Researcher: The target is a bacterial nucleotidyltransferase domain-containing protein: MLSRQEVIDRLSALKPVLTENYGLMNLGLFGSYARNEQTAGSDIDLLVEIDTPDFNRLAGILIFLEEQFPVKIDLVRKRDTMREKFLTRIEKEIVYV

The starting nanobody, numbered sequentially along its chain, is: DVQLVESGGGSVQAGGSLRLSCAASGRYSDNVAFAWFRQAPGKEREFVVAITLKNLRPSYADSVKGRFTISVDNAKDTVYLQMNSLKPEDTAVYYCAAVVANYDDYRFSAYWGLGTQVTVSS

Where does it sit?

Modeller: Against a largely hydrophobic helical face of the target, from Phe55 to Glu67, and neighbouring strands carrying Asp45, Asp74 and Leu75. All structures and binding effects here are computed, not measured. Edits are in the binder, and each mutant is compared with the template, the best design so far.

Researcher: Binder Tyr106 lies against target Met82, Arg83 and Phe86, Arg107 salt-bridges Asp45 and Asp74, Ala110 touches Leu62, and Tyr103 grazes Arg83. Is Y103D/Y106N/R107T/A110V predicted to bind more strongly?

Modeller: No, more weakly, with no reliable placement. Removing aromatic packing and salt bridges together probably costs too much.

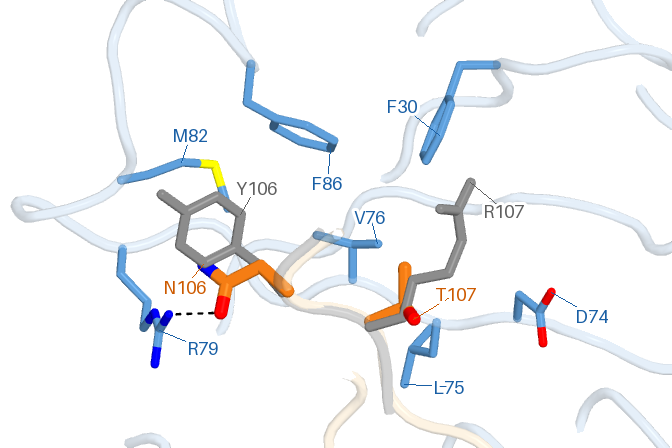
Y106N and R107T near target Asp74, Met82 and Phe86, with old side chains gray, new ones orange and target residues blue. Throughout, dashed lines are the polar contacts of just the one model drawn; only those that persist from model to model count as bonds in the text.

Researcher: Binder Asp104 has a backbone hydrogen bond to target Arg83, and Ser109 hydrogen-bonds to Asp74. Does D104A/S109G strengthen binding?

Modeller: No, predicted binding weakens and the pose is uncertain. Glycine removes a hydroxyl and may loosen CDR3.

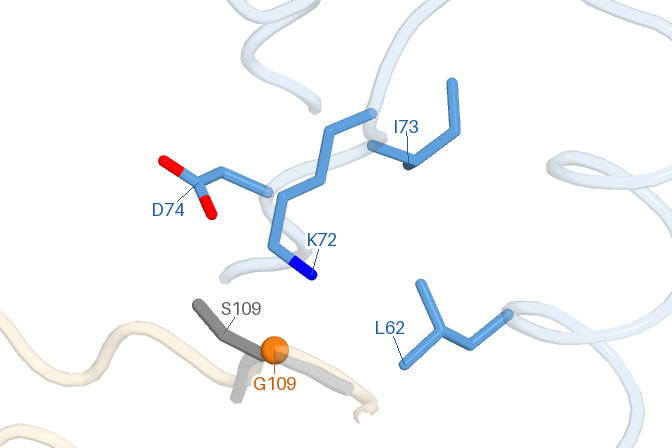
S109G near target Lys72 and Asp74.

Researcher: Binder Val99 touches target Phe55, and Asp105 touches Phe86. Would V99L/D105M improve our hit?

Modeller: No, it is a predicted setback. Without a dependable pose, the cause is unclear.

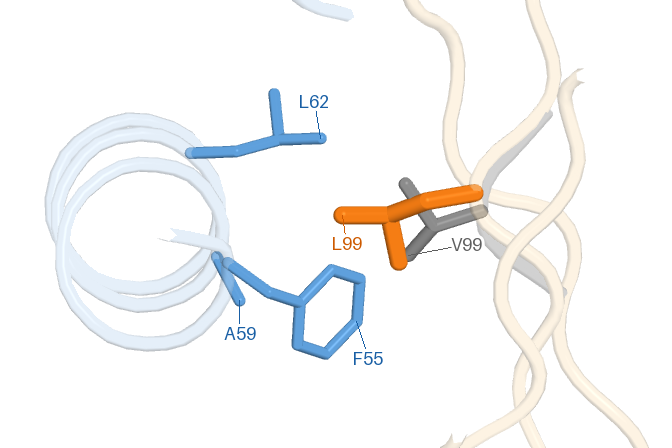
V99L near target Phe55, Ala59 and Leu62.

Researcher: Tell me if D105I/A110M compromises binding. Those binder positions touch target Phe86 and Leu62, respectively.

Modeller: It doesn't; predicted binding strengthens, making this the template. Met110 reaches target Glu66, while Ile105 only brushes Val76. Binder Tyr106 leaves Phe86, but framework Arg45 gains a salt bridge to Glu66 and Phe47 meets Ile63. The nanobody seems to settle differently against the helix.

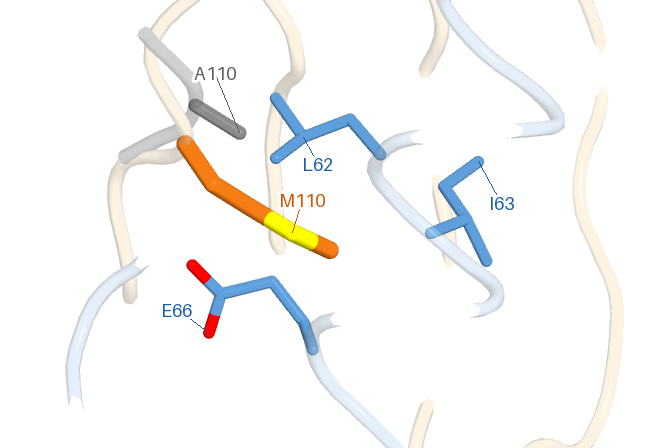
A110M near target Leu62, Ile63 and Glu66.

Researcher: Binder Tyr106 now rests on target Arg79 and Met82, and Phe108 on Phe55 and Leu58. Their backbones bond to Arg77 and Leu75, respectively. Tell me plainly whether Y106R/F108W helps or harms.

Modeller: It harms predicted binding greatly, leaving no credible pose. Two bulky replacements may disturb the loop, but neither can be blamed alone.

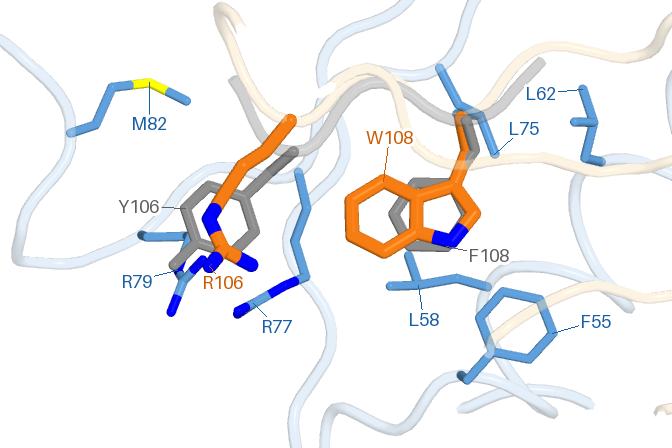
F108W and Y106R near target Phe55, Leu58 and Arg79.

Researcher: Binder Tyr28 and Arg57 have no lasting contacts, Phe108 touches target Phe55 and Leu58, and Ser109 grazes Asp74. Is Y28R/R57S/F108W/S109R predicted to bind more strongly?

Modeller: Yes, and it becomes the template. Trp108 keeps the backbone bond and adds packing against target Ala59 and Leu75. Arg109 salt-bridges Asp43, despite nearby Lys72, while positions 28 and 57 stay unengaged. Broader hydrophobic coverage and charge pairing plausibly both contribute.

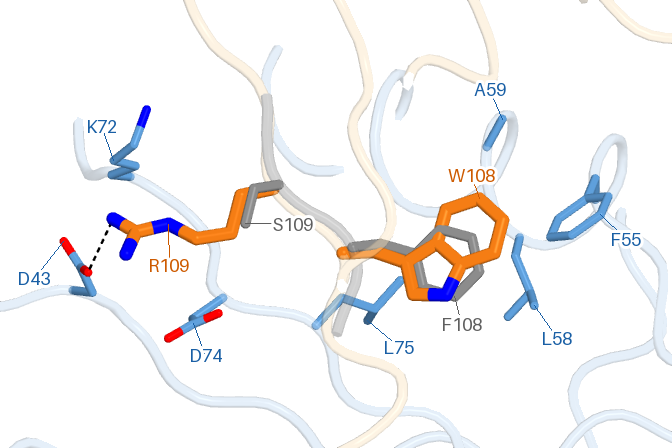
F108W and S109R near target Asp43, Phe55, Ala59 and Leu75.

Researcher: Binder Tyr106 touches target Arg79, and Trp108 spans Phe55, Leu58, Ala59 and Leu75. Does Y106F/W108Y strengthen binding?

Modeller: No, modelled binding gets weaker. Phe106 adds target Met82, but Tyr108 retains only Leu58 and the backbone bond. The smaller, more polar ring probably fills this patch less well.

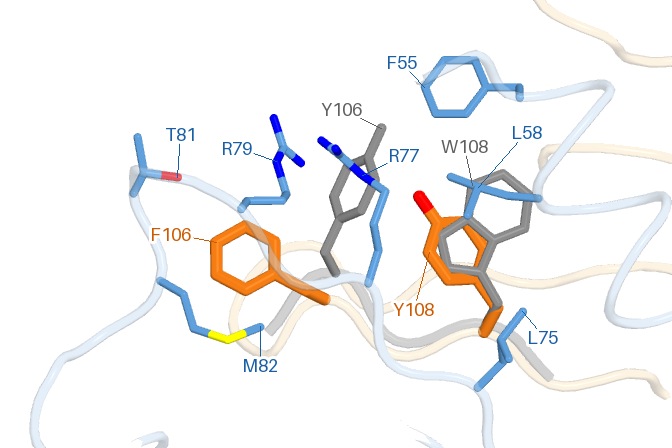
W108Y and Y106F near target Leu58, Arg79 and Met82.

Researcher: Binder Arg107 and Arg109 pair with target Asp74 and Asp43; Ala50 skims Ile63, and Asp104 skims Arg79. Would A50S/D104N/R107S/R109P improve our hit?

Modeller: No, it is a large predicted setback, with no settled pose. Both arginines go, and proline may distort the backbone.

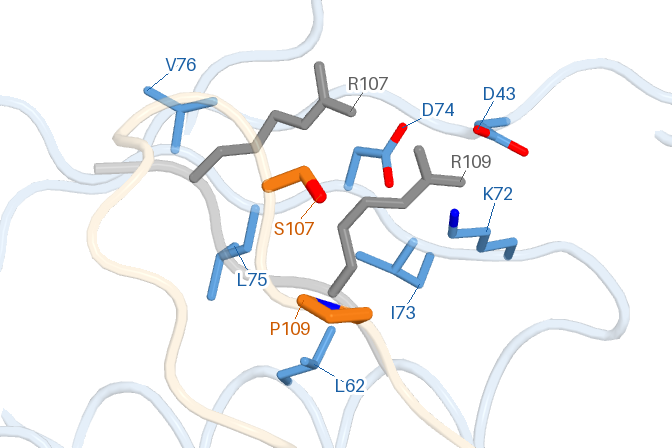
R109P and R107S near target Asp43 and Asp74.

Researcher: Binder Ala33 grazes target Ala59, Thr52 hydrogen-bonds to Asn56, Tyr106 touches Arg79, and Arg109 pairs with Asp43. Tell me if A33M/T52L/Y106D/R109M compromises binding.

Modeller: Yes, severely, in the prediction. Met33 adds helix packing and Asp106 salt-bridges target Arg77, but the bonds to Asn56 and Asp43 disappear. Those losses may outweigh the gains.

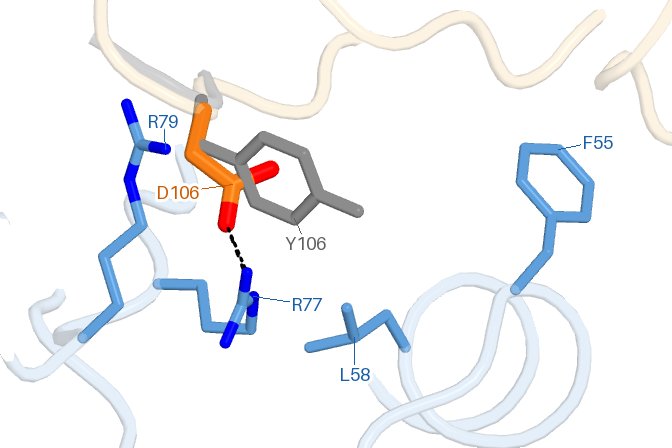
Y106D near target Arg77 and Arg79.

Researcher: A33N/R107H/W108Y/R109T changes binder Ala33, beside target Ala59, and the stretch gripping Asp74, Leu75 and Asp43. Does it help or harm?

Modeller: It does great harm to predicted binding, and placement is unreliable. Losing both positive charges and the broad ring is a likely cause.

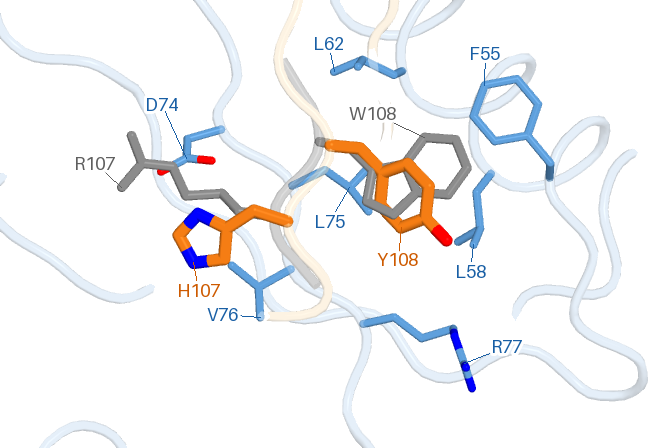
W108Y and R107H near target Leu58, Asp74 and Leu75.

Researcher: Binder Val32 touches target Phe55, and Tyr106 lies along Arg77 and Arg79. Is V32T/Y106I predicted to bind more strongly?

Modeller: No, more weakly. Thr32 only brushes target Phe55, and Ile106 trades its contacts, including the backbone bond, for Met82. Either change could matter, although other binder residues pick up Phe55.

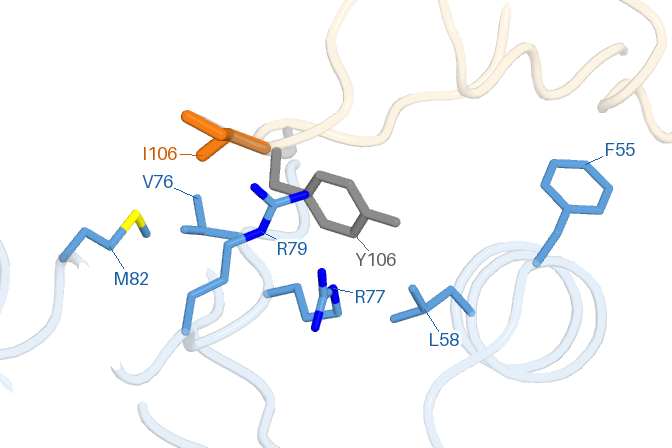
Y106I near target Arg77, Arg79 and Met82.

Researcher: Binder Tyr103 lightly contacts target Arg79, as Ile105 does Val76 and Met82. Does Y103F/I105F strengthen binding?

Modeller: No, computed binding weakens. Phe105 reaches target Phe55, while Phe103 has no stable partner. The contacts don't explain the decline.

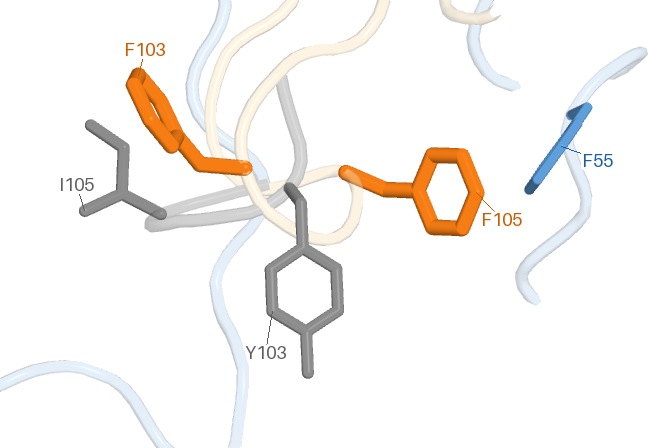
I105F and Y103F near target Phe55, with the old binder laid onto the new pose.

Researcher: Binder Lys54 skims target Phe55, Tyr103 and Tyr106 are by Arg79, and Trp108 covers the hydrophobic patch. Would K54R/Y103A/Y106P/W108F improve our hit?

Modeller: No, it is a major predicted setback. Arg54 and Ala103 are unengaged, Pro106 keeps its predecessor's contacts, and Phe108 loses packing against target Ala59 and Leu75. That again suggests tryptophan suits this template.

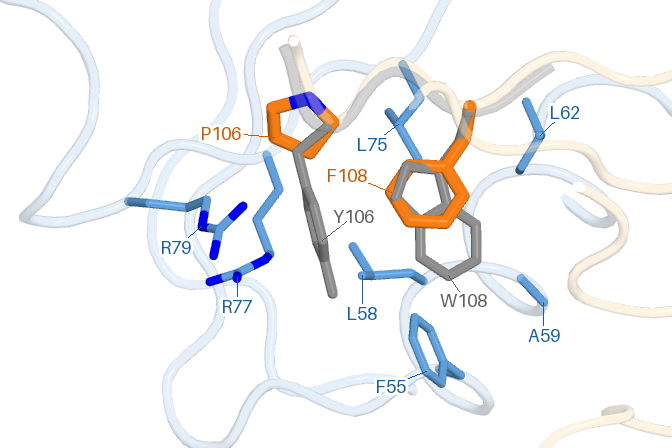
W108F and Y106P near target Leu58, Ala59 and Arg79.

Researcher: Binder Tyr103, Asp104 and Tyr106 border target Arg79, and Arg109 pairs with Asp43. Tell me if Y103H/D104L/Y106T/R109K compromises binding.

Modeller: Yes, predicted binding falls sharply. His103 and Leu104 find no partner, though Thr106 preserves its contacts. Lys109 misses target Asp43, and the hydrogen bond from binder Thr52 goes too. Positive charge alone may not replace arginine's reach and shape.

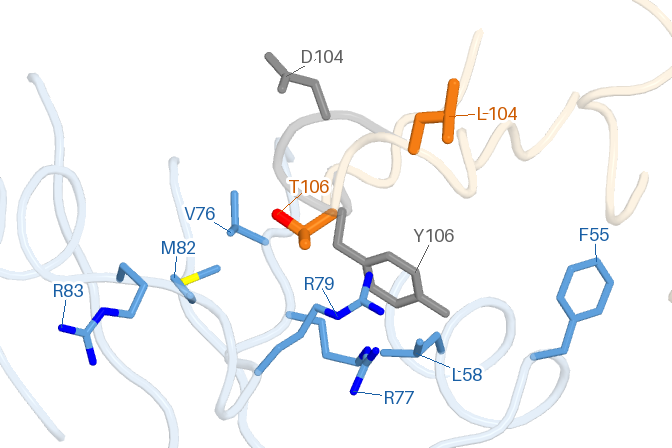
Y106T and D104L near target Arg77 and Arg79.

Researcher: Binder Thr52 bonds to target Asn56; Ala33, Asp104 and Ile105 graze Ala59, Arg79 and Val76, respectively. Does A33Q/T52S/D104E/I105V help or harm?

Modeller: It harms predicted binding badly, with no trustworthy pose. Glutamine might crowd the helix, but methionine fitted there, so the cause stays open.

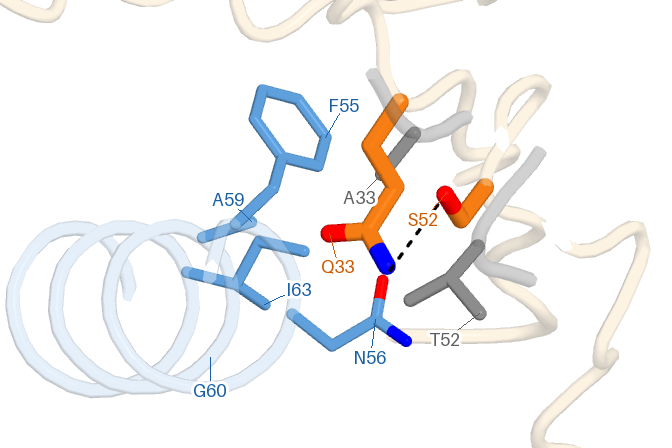
A33Q and T52S near target Asn56 and Ala59.

Researcher: Binder Asp104 brushes target Arg79, and Met110 lies across Leu62, Ile63 and Glu66. Is D104W/M110H predicted to bind more strongly?

Modeller: No, far more weakly, and its position is uncertain. A rigid, polar histidine may follow the helix less well than methionine, though the tryptophan could also contribute.

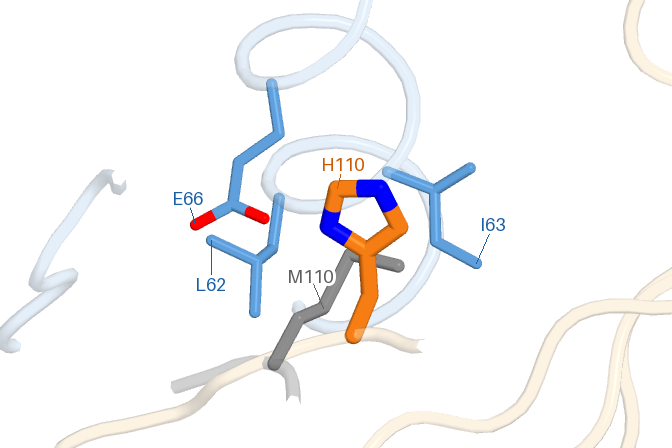
M110H near target Leu62, Ile63 and Glu66.

Researcher: Binder Val99 touches target Ala59 and Ile63, Tyr103 and Asp104 skim Arg79, and Arg107 pairs with Asp74. Does V99Y/Y103L/D104S/R107K strengthen binding?

Modeller: No, predicted binding is much weaker, without a convincing pose. Tyrosine may be too large against the helix, and lysine may pair less well.

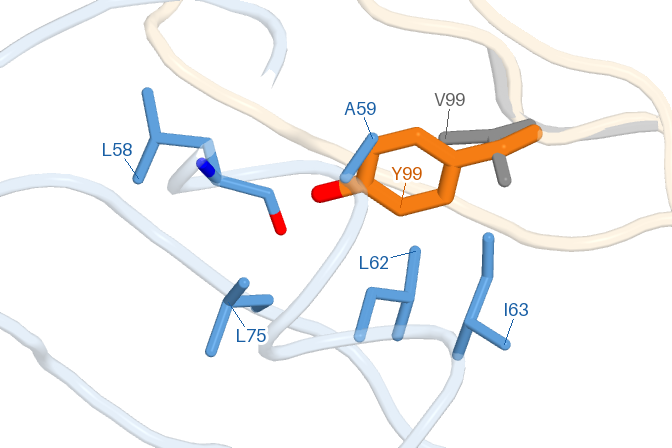
V99Y near target Ala59 and Ile63, with the mutant laid onto the earlier design's pose.

Researcher: Binder Asn55 grazes target Asn56, Ala101 is unengaged, Ile105 brushes Val76 and Met82, and Tyr106 lies along Arg77 and Arg79. Would N55D/A101Y/I105T/Y106R improve our hit?

Modeller: Yes, a predicted improvement and the new template. Binder Asp55 takes over Thr52's hydrogen bond to target Asn56, Tyr101 meets Phe55, and Arg107 regains Asp45. These gains may offset Thr105 disengaging and Arg106 losing the backbone bond and facing positively charged Arg79.

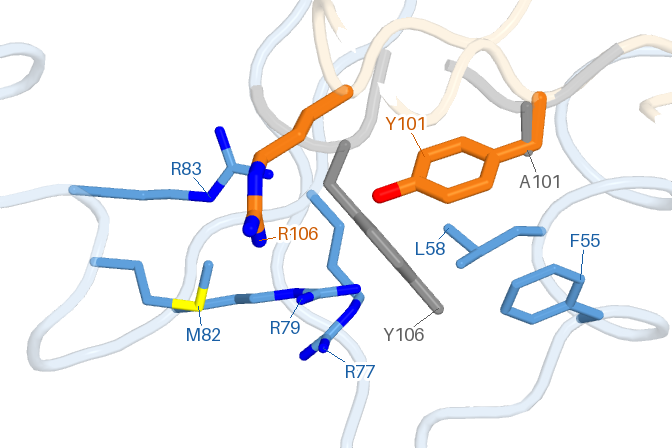
Y106R and A101Y near target Phe55 and Arg79.

Researcher: Binder Thr52 touches target Asn56, Tyr101 touches Phe55, Arg106 neighbours Arg79, and Arg107 bridges Asp45 and Asp74. Tell me if T52P/Y101D/R106F/R107F compromises binding.

Modeller: Yes, heavily, as modelled, and no pose is dependable. Phenylalanine cannot pair with the aspartates, and aspartate probably suits target Phe55 poorly.

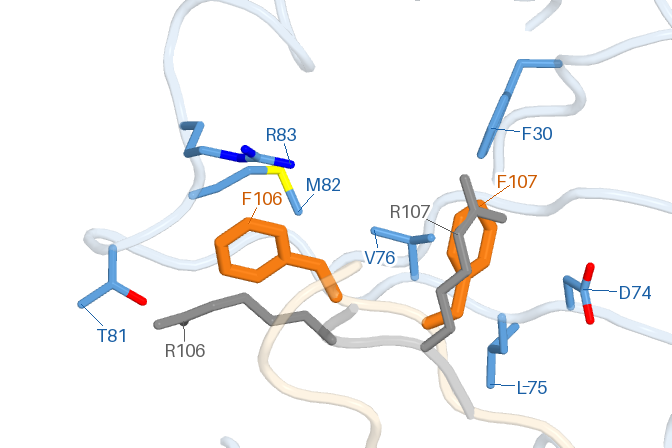
R107F and R106F near target Asp74, Val76 and Met82.

Researcher: Which design comes out best?

Modeller: The one carrying Y28R/N55D/R57S/A101Y/D105T/Y106R/F108W/S109R/A110M. It is predicted to bind far better than the start, with moderate confidence in its interface: DVQLVESGGGSVQAGGSLRLSCAASGRRSDNVAFAWFRQAPGKEREFVVAITLKDLSPSYADSVKGRFTISVDNAKDTVYLQMNSLKPEDTAVYYCAAVVYNYDTRRWRMYWGLGTQVTVSS

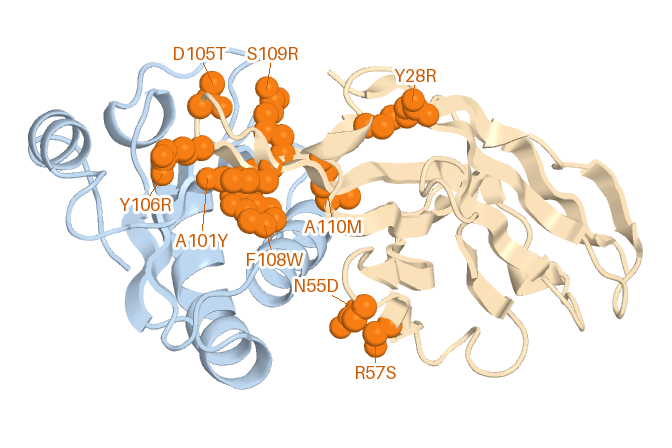
The final complex, target pale blue and binder pale orange, with side chains that differ from the start as orange spheres.

Researcher: What does this target want from a binder?

Modeller: The predictions favor hydrophobic coverage of its helix beside arginines facing its aspartates, although edits always came in groups, so individual credit is inferred. Binder Trp108 covers target Phe55, Leu58 and Ala59 and bonds to the Leu75 backbone. Binder Arg107 pairs with Asp45 and Asp74, and Arg109 with Asp43. Flexible Met110 and compact Val99 suit the surface around target Ile63, with aromatic Tyr101 on Phe55 and polar Asp55 at Asn56. Binder framework residues Phe37, Arg45, Phe47 and Trp112 hold the helix from Ile63 to Glu67.

The predictions favor avoiding smaller rings at binder position 108, histidine at 110, larger side chains at 99, and replacement of Arg107 or Arg109, even by lysine. Context matters too: Y106R and F108W fare poorly together on an early template, yet both are in the best design.